# Shaping an antibody interface against a DUF4440 protein

The target is a DUF4440 domain-containing protein from Exiguobacterium: MIFPLDGAVRHALTIDPTVWIFDDRKRNVEDLDRAVESDNDAYYAKMGKAWDDGLTQGSRVDHNKPMSRADKDAALRDSFAMPFAPFLQNAEPIATATHVSFYGETVLTLPIDEARSVYLQFSRDGKVLADGPVYVLHNQQVWRGVHHIAVRTEA

The starting binder is an antibody Fv: VH: EVQLVESGAEVKKPGSSVKVSCKASGDTSSSYTISWVRQAPGQGLEWMGGILTIYGITNYAQKFQGRVTITADESTSTAYMELSSLRSEDTAVYYCAREDIDLPYGGLTPRGKPVWGQGTTVTVSS VL: QSALTQPASVSGSLGQSVTISCTGSSSDFWYLLFVSWYQQHPGKAPNLMIYDSNRASGVSNRFSGSKSGNTASLTISGLQAEDEADYYCSSQESAVTLVFGGGTKLTVL

Computed backbone of the complex, before any changes:
């Protein structure tokens, strides 16, 4: 489940996808793949309304607030990903860092500036990934079974 | 600096419930987990479940699923564990343990040693 | 197989070194990333010895922890009589999942 982000960084991190379903910054994978379908507009109107209702009805942060029914329905059927760049930023790559390697079924190595555009997919069709812990999404391609991320000083 | 104080010992009858509290004091972070761990006489340490307090995310060991409920009240810095349908084999010392972590983009990164409460003895007898 | 495996018992003579292993299953554990070790004498509460390769305050430098992949080890050098105790490993598997090993009884000969 958990896996490391380490290497040429000031702060090695342990990636834990378990908490990401409750993070408002998660993205629907269909939005990242971008063949925008007309039916997606209805979905986003529904999600936008639920977001607006939360802002207008409560405004207070409730640390014990359960997921809304709409959020539970989306979690049961949608595929989600988290942006990688904030993890990379928090790890604080050292000055000599040049690349990031994603170790999974195969190894993907990117220049560090390109790695900032990566998404880490953690669910598919409402379920955890059987061949996880995450997929790397980059340039409309998918690298599966990613279980270790290392910041490198060489390619 | 963080200290955990648990509620006092309890004697319970079979079939009843017990609710143990775990109050944190001292310098506290906003992102941490509380685990509940028990030890029956002559037995090993047994994880019962845990809670990530900022989001209220819980997980329970399969053995206790359906009998255990873990909650937290951030306003009082207190976590709770309630075990229902008590049996004599539930006689044990119940501990809370805390791990400070970075979230959401710090991942699971412990920021010091795990801190344990002093333990709460629960005796289930007829 | 979500459990951590420890040997049931280990023995060593005074002054020698012993190593206690803690192994996760490969199907549930790619890495043991945050491993802690606890010492427990009979009738006493568990005492934290090692957390993520760090010794807890007041713990002798005879105790050291290491890890590689899905295996962690506690090494006790210069065995003393008071080291005779039960030892437990634990691993943080997610923000809301902690697992324990079954415990190892250390006998000092």
């Amino acid at each position: 489940m958990i896996f490391p982000l380490d290497g040429a960084v000031r702060h090695a991190l342990t990636i834990d996808p378990t908490v990401w379903i409750f993070d408002d910054r998660k993205r629907n994978v269909e939005d990242l793949d971008r063949a925008v379908e007309s039916d997606n507009d209805a979905y986003y109107a529904k999600m936008g309304k639920a977001w607006d209702d939360g802002l207008t009805q409560g405004s207070r942060v409730d640390h014990n607030k359960p997921m809304s029914r709409a959020d539970k329905d989306a979690a049961l059927r949608d595929s989600f990903a988290m942006p990688f760049a904030p993890f990379l930023q928090n790890a604080e790559p050292i000055a000599t860092a040049t690349h990031v390697s994603f170790y999974g079924e195969t190894v993907l190595t990117l220049p560090i500036d390109e790695a900032r555009s990566v998404y880490l997919q953690f669910s598919r069709d409402g379920k955890v990934l059987a061949d996880g812990p995450v997929y790397v999404l980059h340039n409309q391609q998918v690298w599966r079974g990613v279980h270790h991320i290392a910041v490198r000083t060489e390619a | 600096e963080v200290q955990l104080v648990e509620s006092g010992a309890e004697v319970k009858k079979p079939g009843s419930s017990v609710k143990v509290s775990c109050k944190a004091s001292g310098d506290t972070s906003s992102s941490y987990t509380i685990s509940w761990v028990r030890q029956a006489p002559g037995q090993g340490l047994e994880w019962m479940g845990g809670i990530l307090t900022i989001y209220g995310i819980t997980n329970y060991a399969q053995k206790f699923q359906g009998r255990v409920t873990i909650t937290a009240d951030e306003s009082t810095s207190t976590a709770y564990m309630e075990l229902s349908s008590l049996r004599s084999e539930d006689t044990a010392v119940y501990y809370c343990a805390r791990e400070d972590i970075d979230l959401p983009y710090g991942g699971l990164t412990p920021r010091g040693k795990p801190v344990w409460g002093q333990g709460t003895t629960v005796t289930v007898s007829s | 197989q979500s459990a951590l495996t420890q040997p049931a018992s280990v023995s060593g003579s005074l002054g020698q070194s012993v190593t206690i292993s803690c192994t996760g299953s490969s199907s549930d554990f790619w890495y043991l990333l945050f491993v802690s070790w606890y010492q427990q004498h009979p009738g006493k509460a568990p005492n934290l010895m090692i957390y993520d390769s760090n010794r807890a305050s007041g713990v002798s430098n005879r105790f050291s922890g290491s890890k590689s992949g899905n295996t962690a080890s506690l090494t006790i050098s210069g065995l003393q009589a008071e080291d005779e105790a039960d030892y437990y490993c634990s691993s943080q598997e997610s923000a809301v999942t902690l697992v324990f090993g079954g415990g190892t009884k250390l006998t000092v000969l």

The site combines target strands (Phe3, Pro4, Leu13 to Ile15, His147), helices (Trp20, Phe22, Phe87, Asn90) and loops (including Met1, Ile2, Asp16, Val19 and Arg25). Antibody residues are marked heavy or light and numbered sequentially along each chain.

All structures and binding effects here are computed predictions, not experimental measurements. Each mutant is compared with the baseline, the best design so far.

## The heavy and light CDR3 loops

The first mutant has glycine in place of heavy Tyr105, which lies against target Arg25, Met82, Pro86 and Phe87 and hydrogen-bonds through its backbone to Asn90. Predicted binding is weaker, and no reliable pose emerges. In the starting arrangement, the loop may depend on the ring for support.

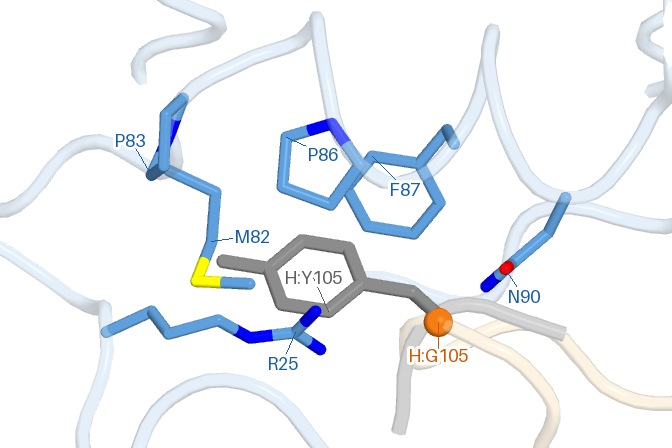
Glycine (new, orange) in place of heavy Tyr105 (old, gray), with target residues including Arg25, Phe87 and Asn90 in blue. The close-ups each come from a single predicted structure, whose polar contacts are dashed; the text follows the consensus of the predictions, so the two can differ.

Next comes glutamine in place of heavy Leu108, which touches target Ile2 and Thr14 and bonds to the latter's backbone. Predicted affinity is essentially unchanged, so leucine stays. Glutamine settles against target Leu13, Thr14, Ile15 and Phe87, while light Glu93 gains a backbone hydrogen bond with target Ile2. These gains may offset the lost bonds to Thr14.

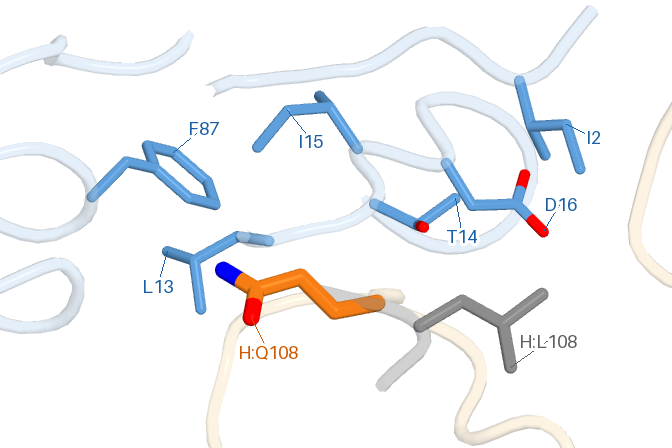
Glutamine in place of heavy Leu108, near target Ile2, Leu13 to Asp16 and Phe87.

Leucine in place of light Ala95 enlarges a residue whose backbone hydrogen-bonds to target Asp16. The mutant comes out behind in the prediction. Its pose is uncertain, but leucine may be too bulky for so close an approach.

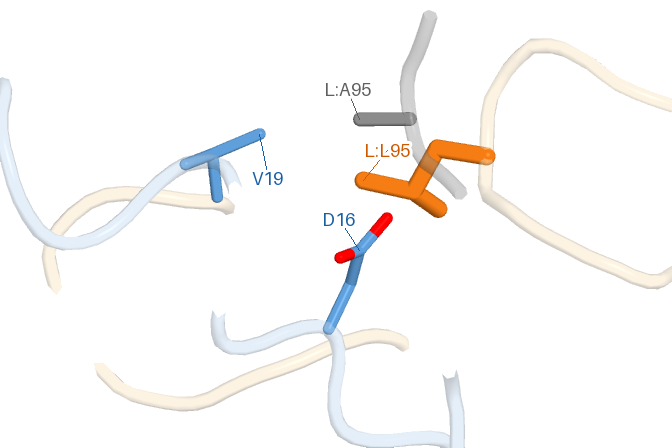
Leucine in place of light Ala95, beside target Asp16 and Val19.

## The light-chain loops and heavy CDR3

One mutant combines tyrosine in place of heavy Leu103, glutamine in place of heavy Tyr105 and glutamine in place of light Trp30. On the target, the original residues respectively graze Val19, cover the patch around Phe87 and rest on His147. The combination is predicted to impair binding. It cannot be placed reliably, and no single replacement can be blamed.

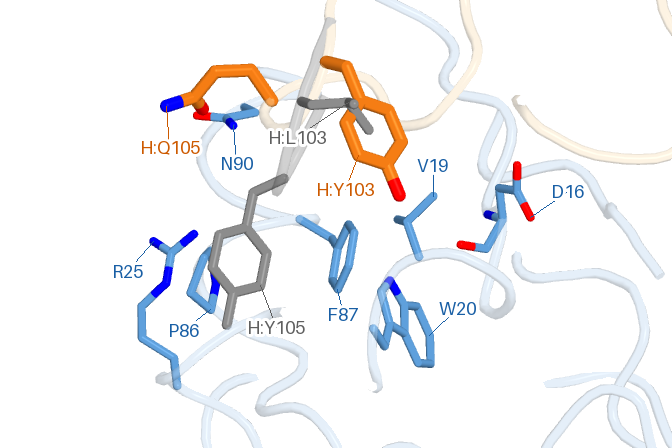
Tyrosine in place of heavy Leu103 and glutamine in place of heavy Tyr105, overlaid on the earlier pose near target Val19, Arg25 and Phe87.

Aspartate in place of light Tyr31 removes a ring that contacts target Pro4 and hydrogen-bonds to His148. Predicted affinity decreases. Without a dependable pose, the cost could reflect either the lost contacts or the new charge.

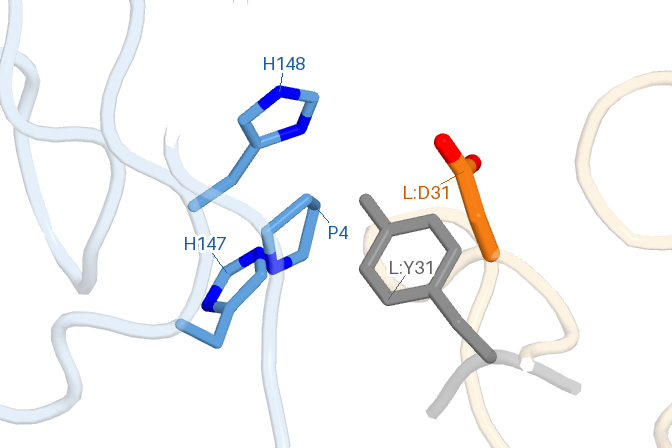
Aspartate in place of light Tyr31, with target Pro4, His147 and His148.

Tyrosine in place of light Ser94 changes a residue that only brushes target Ile2, Asp16 and Thr18. Predicted binding is much weaker, and the pose is unresolved. Crowding is plausible, since a residue with faint contacts need not have room to grow.

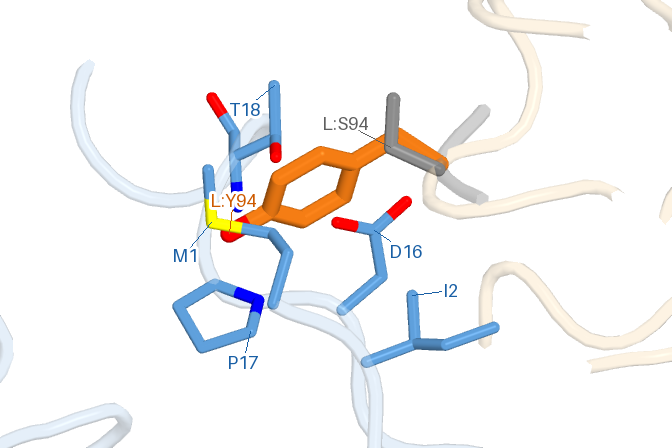
Tyrosine in place of light Ser94, overlaid on the earlier pose near target Ile2, Asp16 and Thr18.

## Heavy CDR3 and CDR2

Isoleucine in place of heavy Gly107 adds a side chain where the loop just skims target Thr14. Predicted affinity increases greatly, and this mutant becomes the baseline. Isoleucine nestles against target Leu13, Phe87 and Asn90, probably anchoring the loop by burying a largely nonpolar patch.

The neighbors adjust too. Heavy Tyr105 gains a backbone hydrogen bond to target Trp20, light Phe34 reaches target Ile2, and light Glu93 meets target Met1. Heavy Leu108 stops packing against target Thr14 but keeps their backbone pairing.

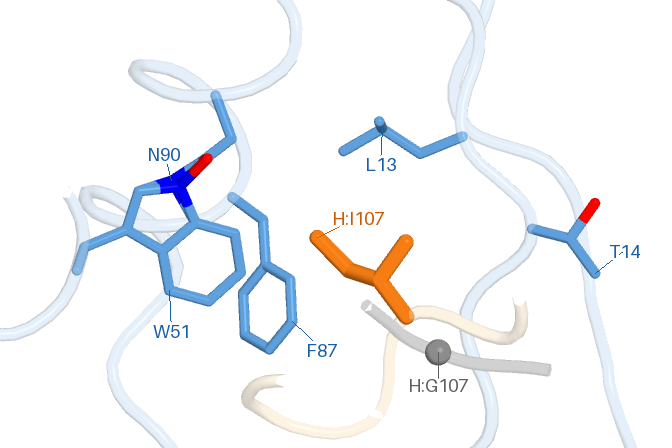
Isoleucine in place of heavy Gly107, with the old binder overlaid on the new pose near target Leu13, Thr14, Phe87 and Asn90.

Aspartate in place of heavy Gly56 alters a position with no lasting target contact. Predicted binding stays level, and the replacement is not kept. Aspartate finds no partner either, which likely explains the indifference.

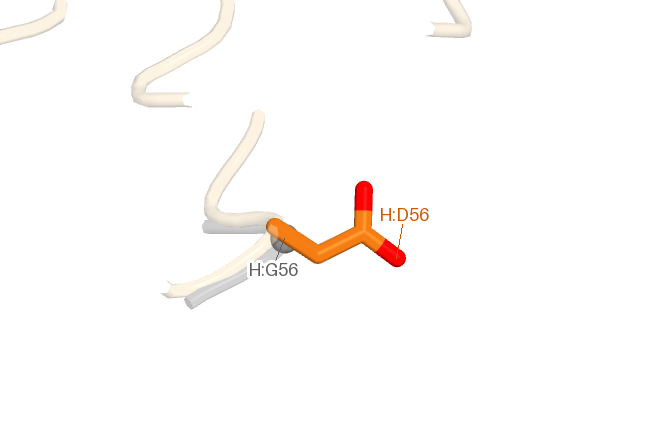
Aspartate in place of heavy Gly56, with no target residue close enough to draw.

## Around target Ile2 and Thr14

Another mutant carries valine in place of heavy Leu108, glutamate in place of light Asp28 and tyrosine in place of light Phe34. On the target, the leucine touches Ile2 and pairs with the Thr14 backbone, the aspartate grazes Met1, and the phenylalanine lies against Ile2 and Thr14.

This is a far poorer predicted binder. Valine shifts to target Asp16 and loses the backbone pairing, glutamate remains marginal, and tyrosine keeps the ring contacts while adding a hydrogen bond to target Thr14. The lost pairing may outweigh that gain, though the effects cannot be separated.

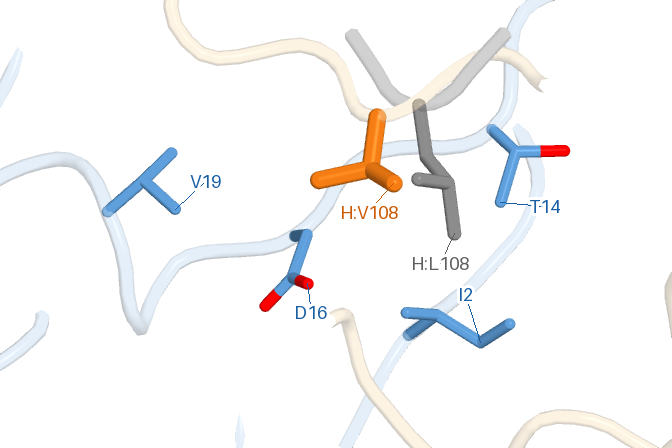
Valine in place of heavy Leu108, among target Ile2, Thr14, Asp16 and Val19.

Tyrosine in place of light Gln92 modifies a glancing contact with target Ile2. The prediction hardly moves, so the baseline stands. The ring reaches that residue just as faintly, apparently burying little more.

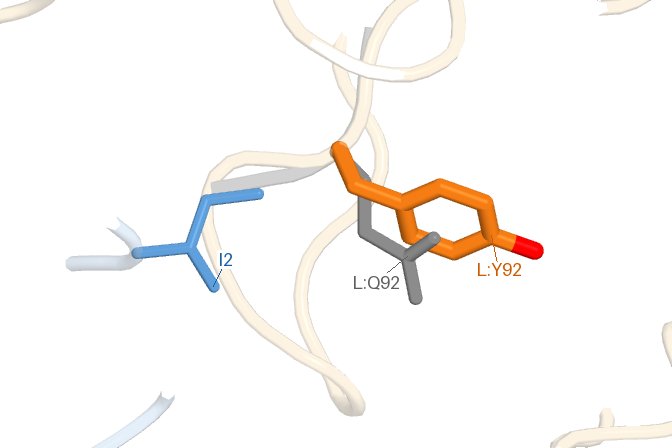
Tyrosine in place of light Gln92, beside target Ile2.

## Heavy CDR3 and its light-chain neighbors

Glycine in place of heavy Tyr105 returns, now alongside heavy Ile107. Here the tyrosine rests against target Arg25 and Trp51, with a backbone hydrogen bond to Trp20. The mutant comes out far ahead in the prediction and becomes the baseline.

Glycine keeps the backbone bond, and the contacts alone do not explain the gain. Perhaps the ring is dispensable once heavy Ile107 covers target Phe87, and glycine lets the loop relax. The same replacement can thus have opposite effects in different surroundings.

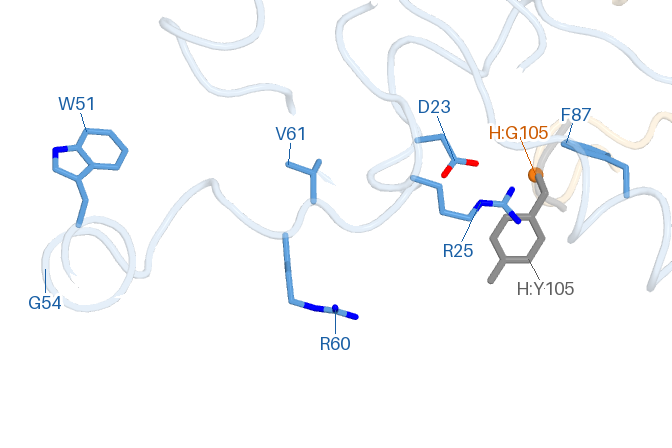
Glycine in place of heavy Tyr105, with target residues including Arg25, Trp51 and Phe87.

Leucine in place of light Phe34 removes the ring adjoining target Ile2 and Thr14. Predicted binding is weaker. Leucine scarcely reaches Ile2, heavy Leu108 trades target Ile2 for Asp16, and light Glu93 loses its packing with target Met1. The broad ring probably fills this junction better.

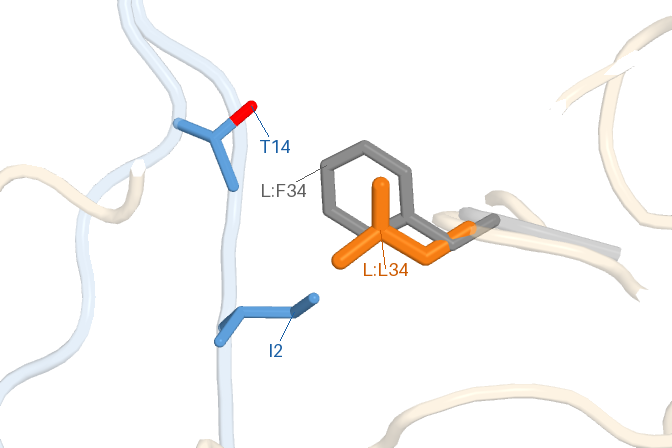
Leucine in place of light Phe34, facing target Ile2 and Thr14.

Glycine in place of heavy Ile107 comes with isoleucine in place of heavy Leu108 and valine in place of light Glu93. On the target, the first position covers Leu13, Phe87 and Asn90, the second touches Ile2 and pairs with Thr14, and the third touches Met1 and pairs with Ile2.

Predicted affinity decreases sharply. Both backbone pairings survive, but glycine only skims target Thr14 to Asp16. Heavy Leu103 also loses target Asp16 and Val19, and heavy Ile57 loses target Thr18. Removing the hydrophobic anchor is the likeliest cause, although this mutant does not isolate it.

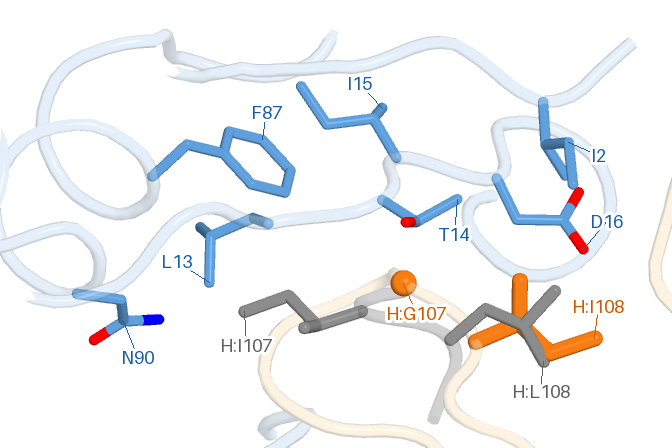
Glycine in place of heavy Ile107 and isoleucine in place of heavy Leu108, near target Ile2, Leu13, Thr14, Phe87 and Asn90.

## The periphery of the interface

Glutamate in place of heavy Pro114 changes a residue with no persistent target contact. Predicted binding is about the same, and the baseline is retained. Glutamate stays unengaged. Light Trp30 gains target Met1 and light Tyr31 bonds to the target His147 backbone, perhaps balancing the packing that light Phe34 and Glu93 lose with target Ile2 and Met1.

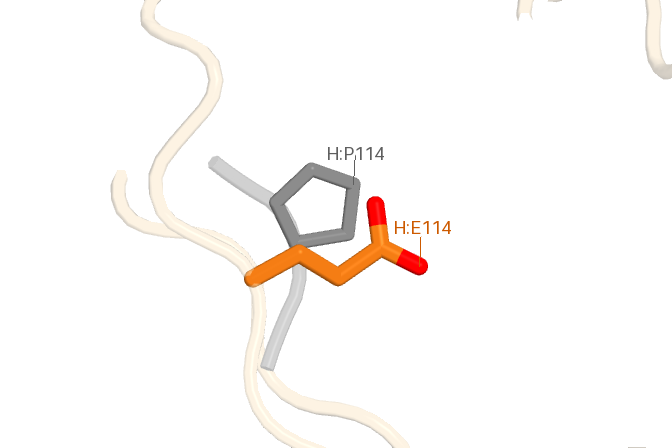
Glutamate in place of heavy Pro114, with the old binder overlaid on the new pose and no target residue nearby.

Glutamate in place of heavy Pro114 then joins leucine in place of heavy Pro110 and serine in place of light Tyr31. Neither proline steadily touches the target, whereas the tyrosine contacts target Pro4 and His148, hydrogen-bonding to the latter.

Together they are predicted to improve binding, and all three are kept. None of the new residues holds a contact, light Trp30 leaves target His147, and heavy Leu108 and light Phe34 leave target Ile2. The contacts do not explain the gain, which might arise from altered loop shape.

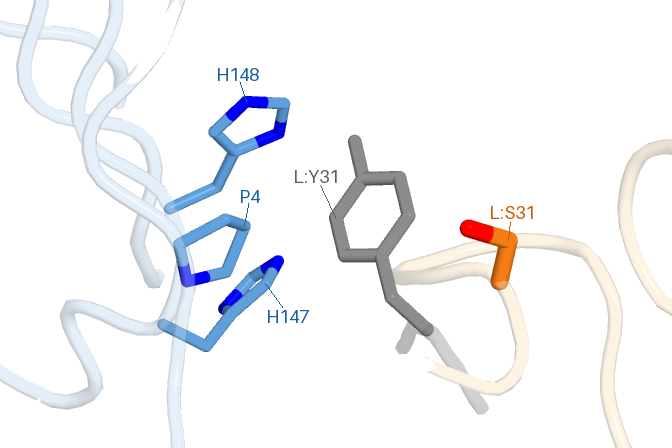
Serine in place of light Tyr31, with target Pro4, His147 and His148.

## The whole interface

This mutant is the best design overall, a far better predicted binder than the start, with a confidently modelled interface: VH: EVQLVESGAEVKKPGSSVKVSCKASGDTSSSYTISWVRQAPGQGLEWMGGILTIYGITNYAQKFQGRVTITADESTSTAYMELSSLRSEDTAVYYCAREDIDLPGGILTLRGKEVWGQGTTVTVSS VL: QSALTQPASVSGSLGQSVTISCTGSSSDFWSLLFVSWYQQHPGKAPNLMIYDSNRASGVSNRFSGSKSGNTASLTISGLQAEDEADYYCSSQESAVTLVFGGGTKLTVL

It carries heavy Gly105, Ile107, Leu110 and Glu114, plus light Ser31.

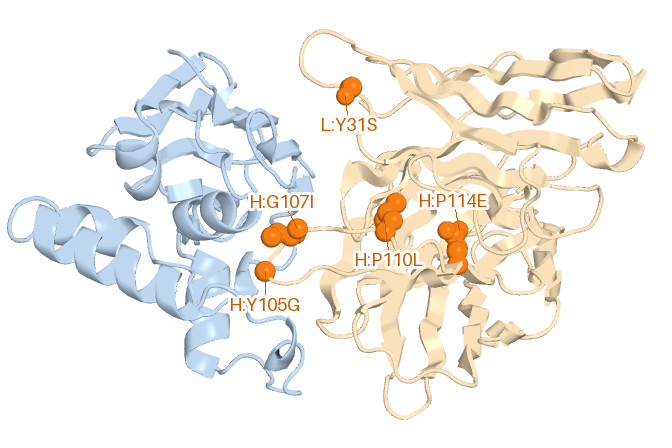
The final complex, with the target pale blue, the binder pale orange and side chains that differ from the start as orange spheres.

The predictions favor a hydrophobic isoleucine at heavy 107 against target Leu13, Phe87 and Asn90 and, once it is present, glycine at heavy 105. Backbone hydrogen bonds surround this anchor: heavy Gly105, Gly106 and Leu108 meet target Trp20, Asp16 and Thr14, while light Glu93 and Ala95 meet target Ile2 and Asp16.

Nonpolar packing completes the modelled interface. Heavy Tyr55, Ile57 and Leu103 gather around target Val19, light Leu33 covers target Ile2 to Pro4, and light Phe29 rests on target His147. The predictions prefer phenylalanine to leucine at light 34 and small residues at light 94 and 95. They argue against bulk at those two positions, aspartate at light 31, and combinations that strip out the anchor.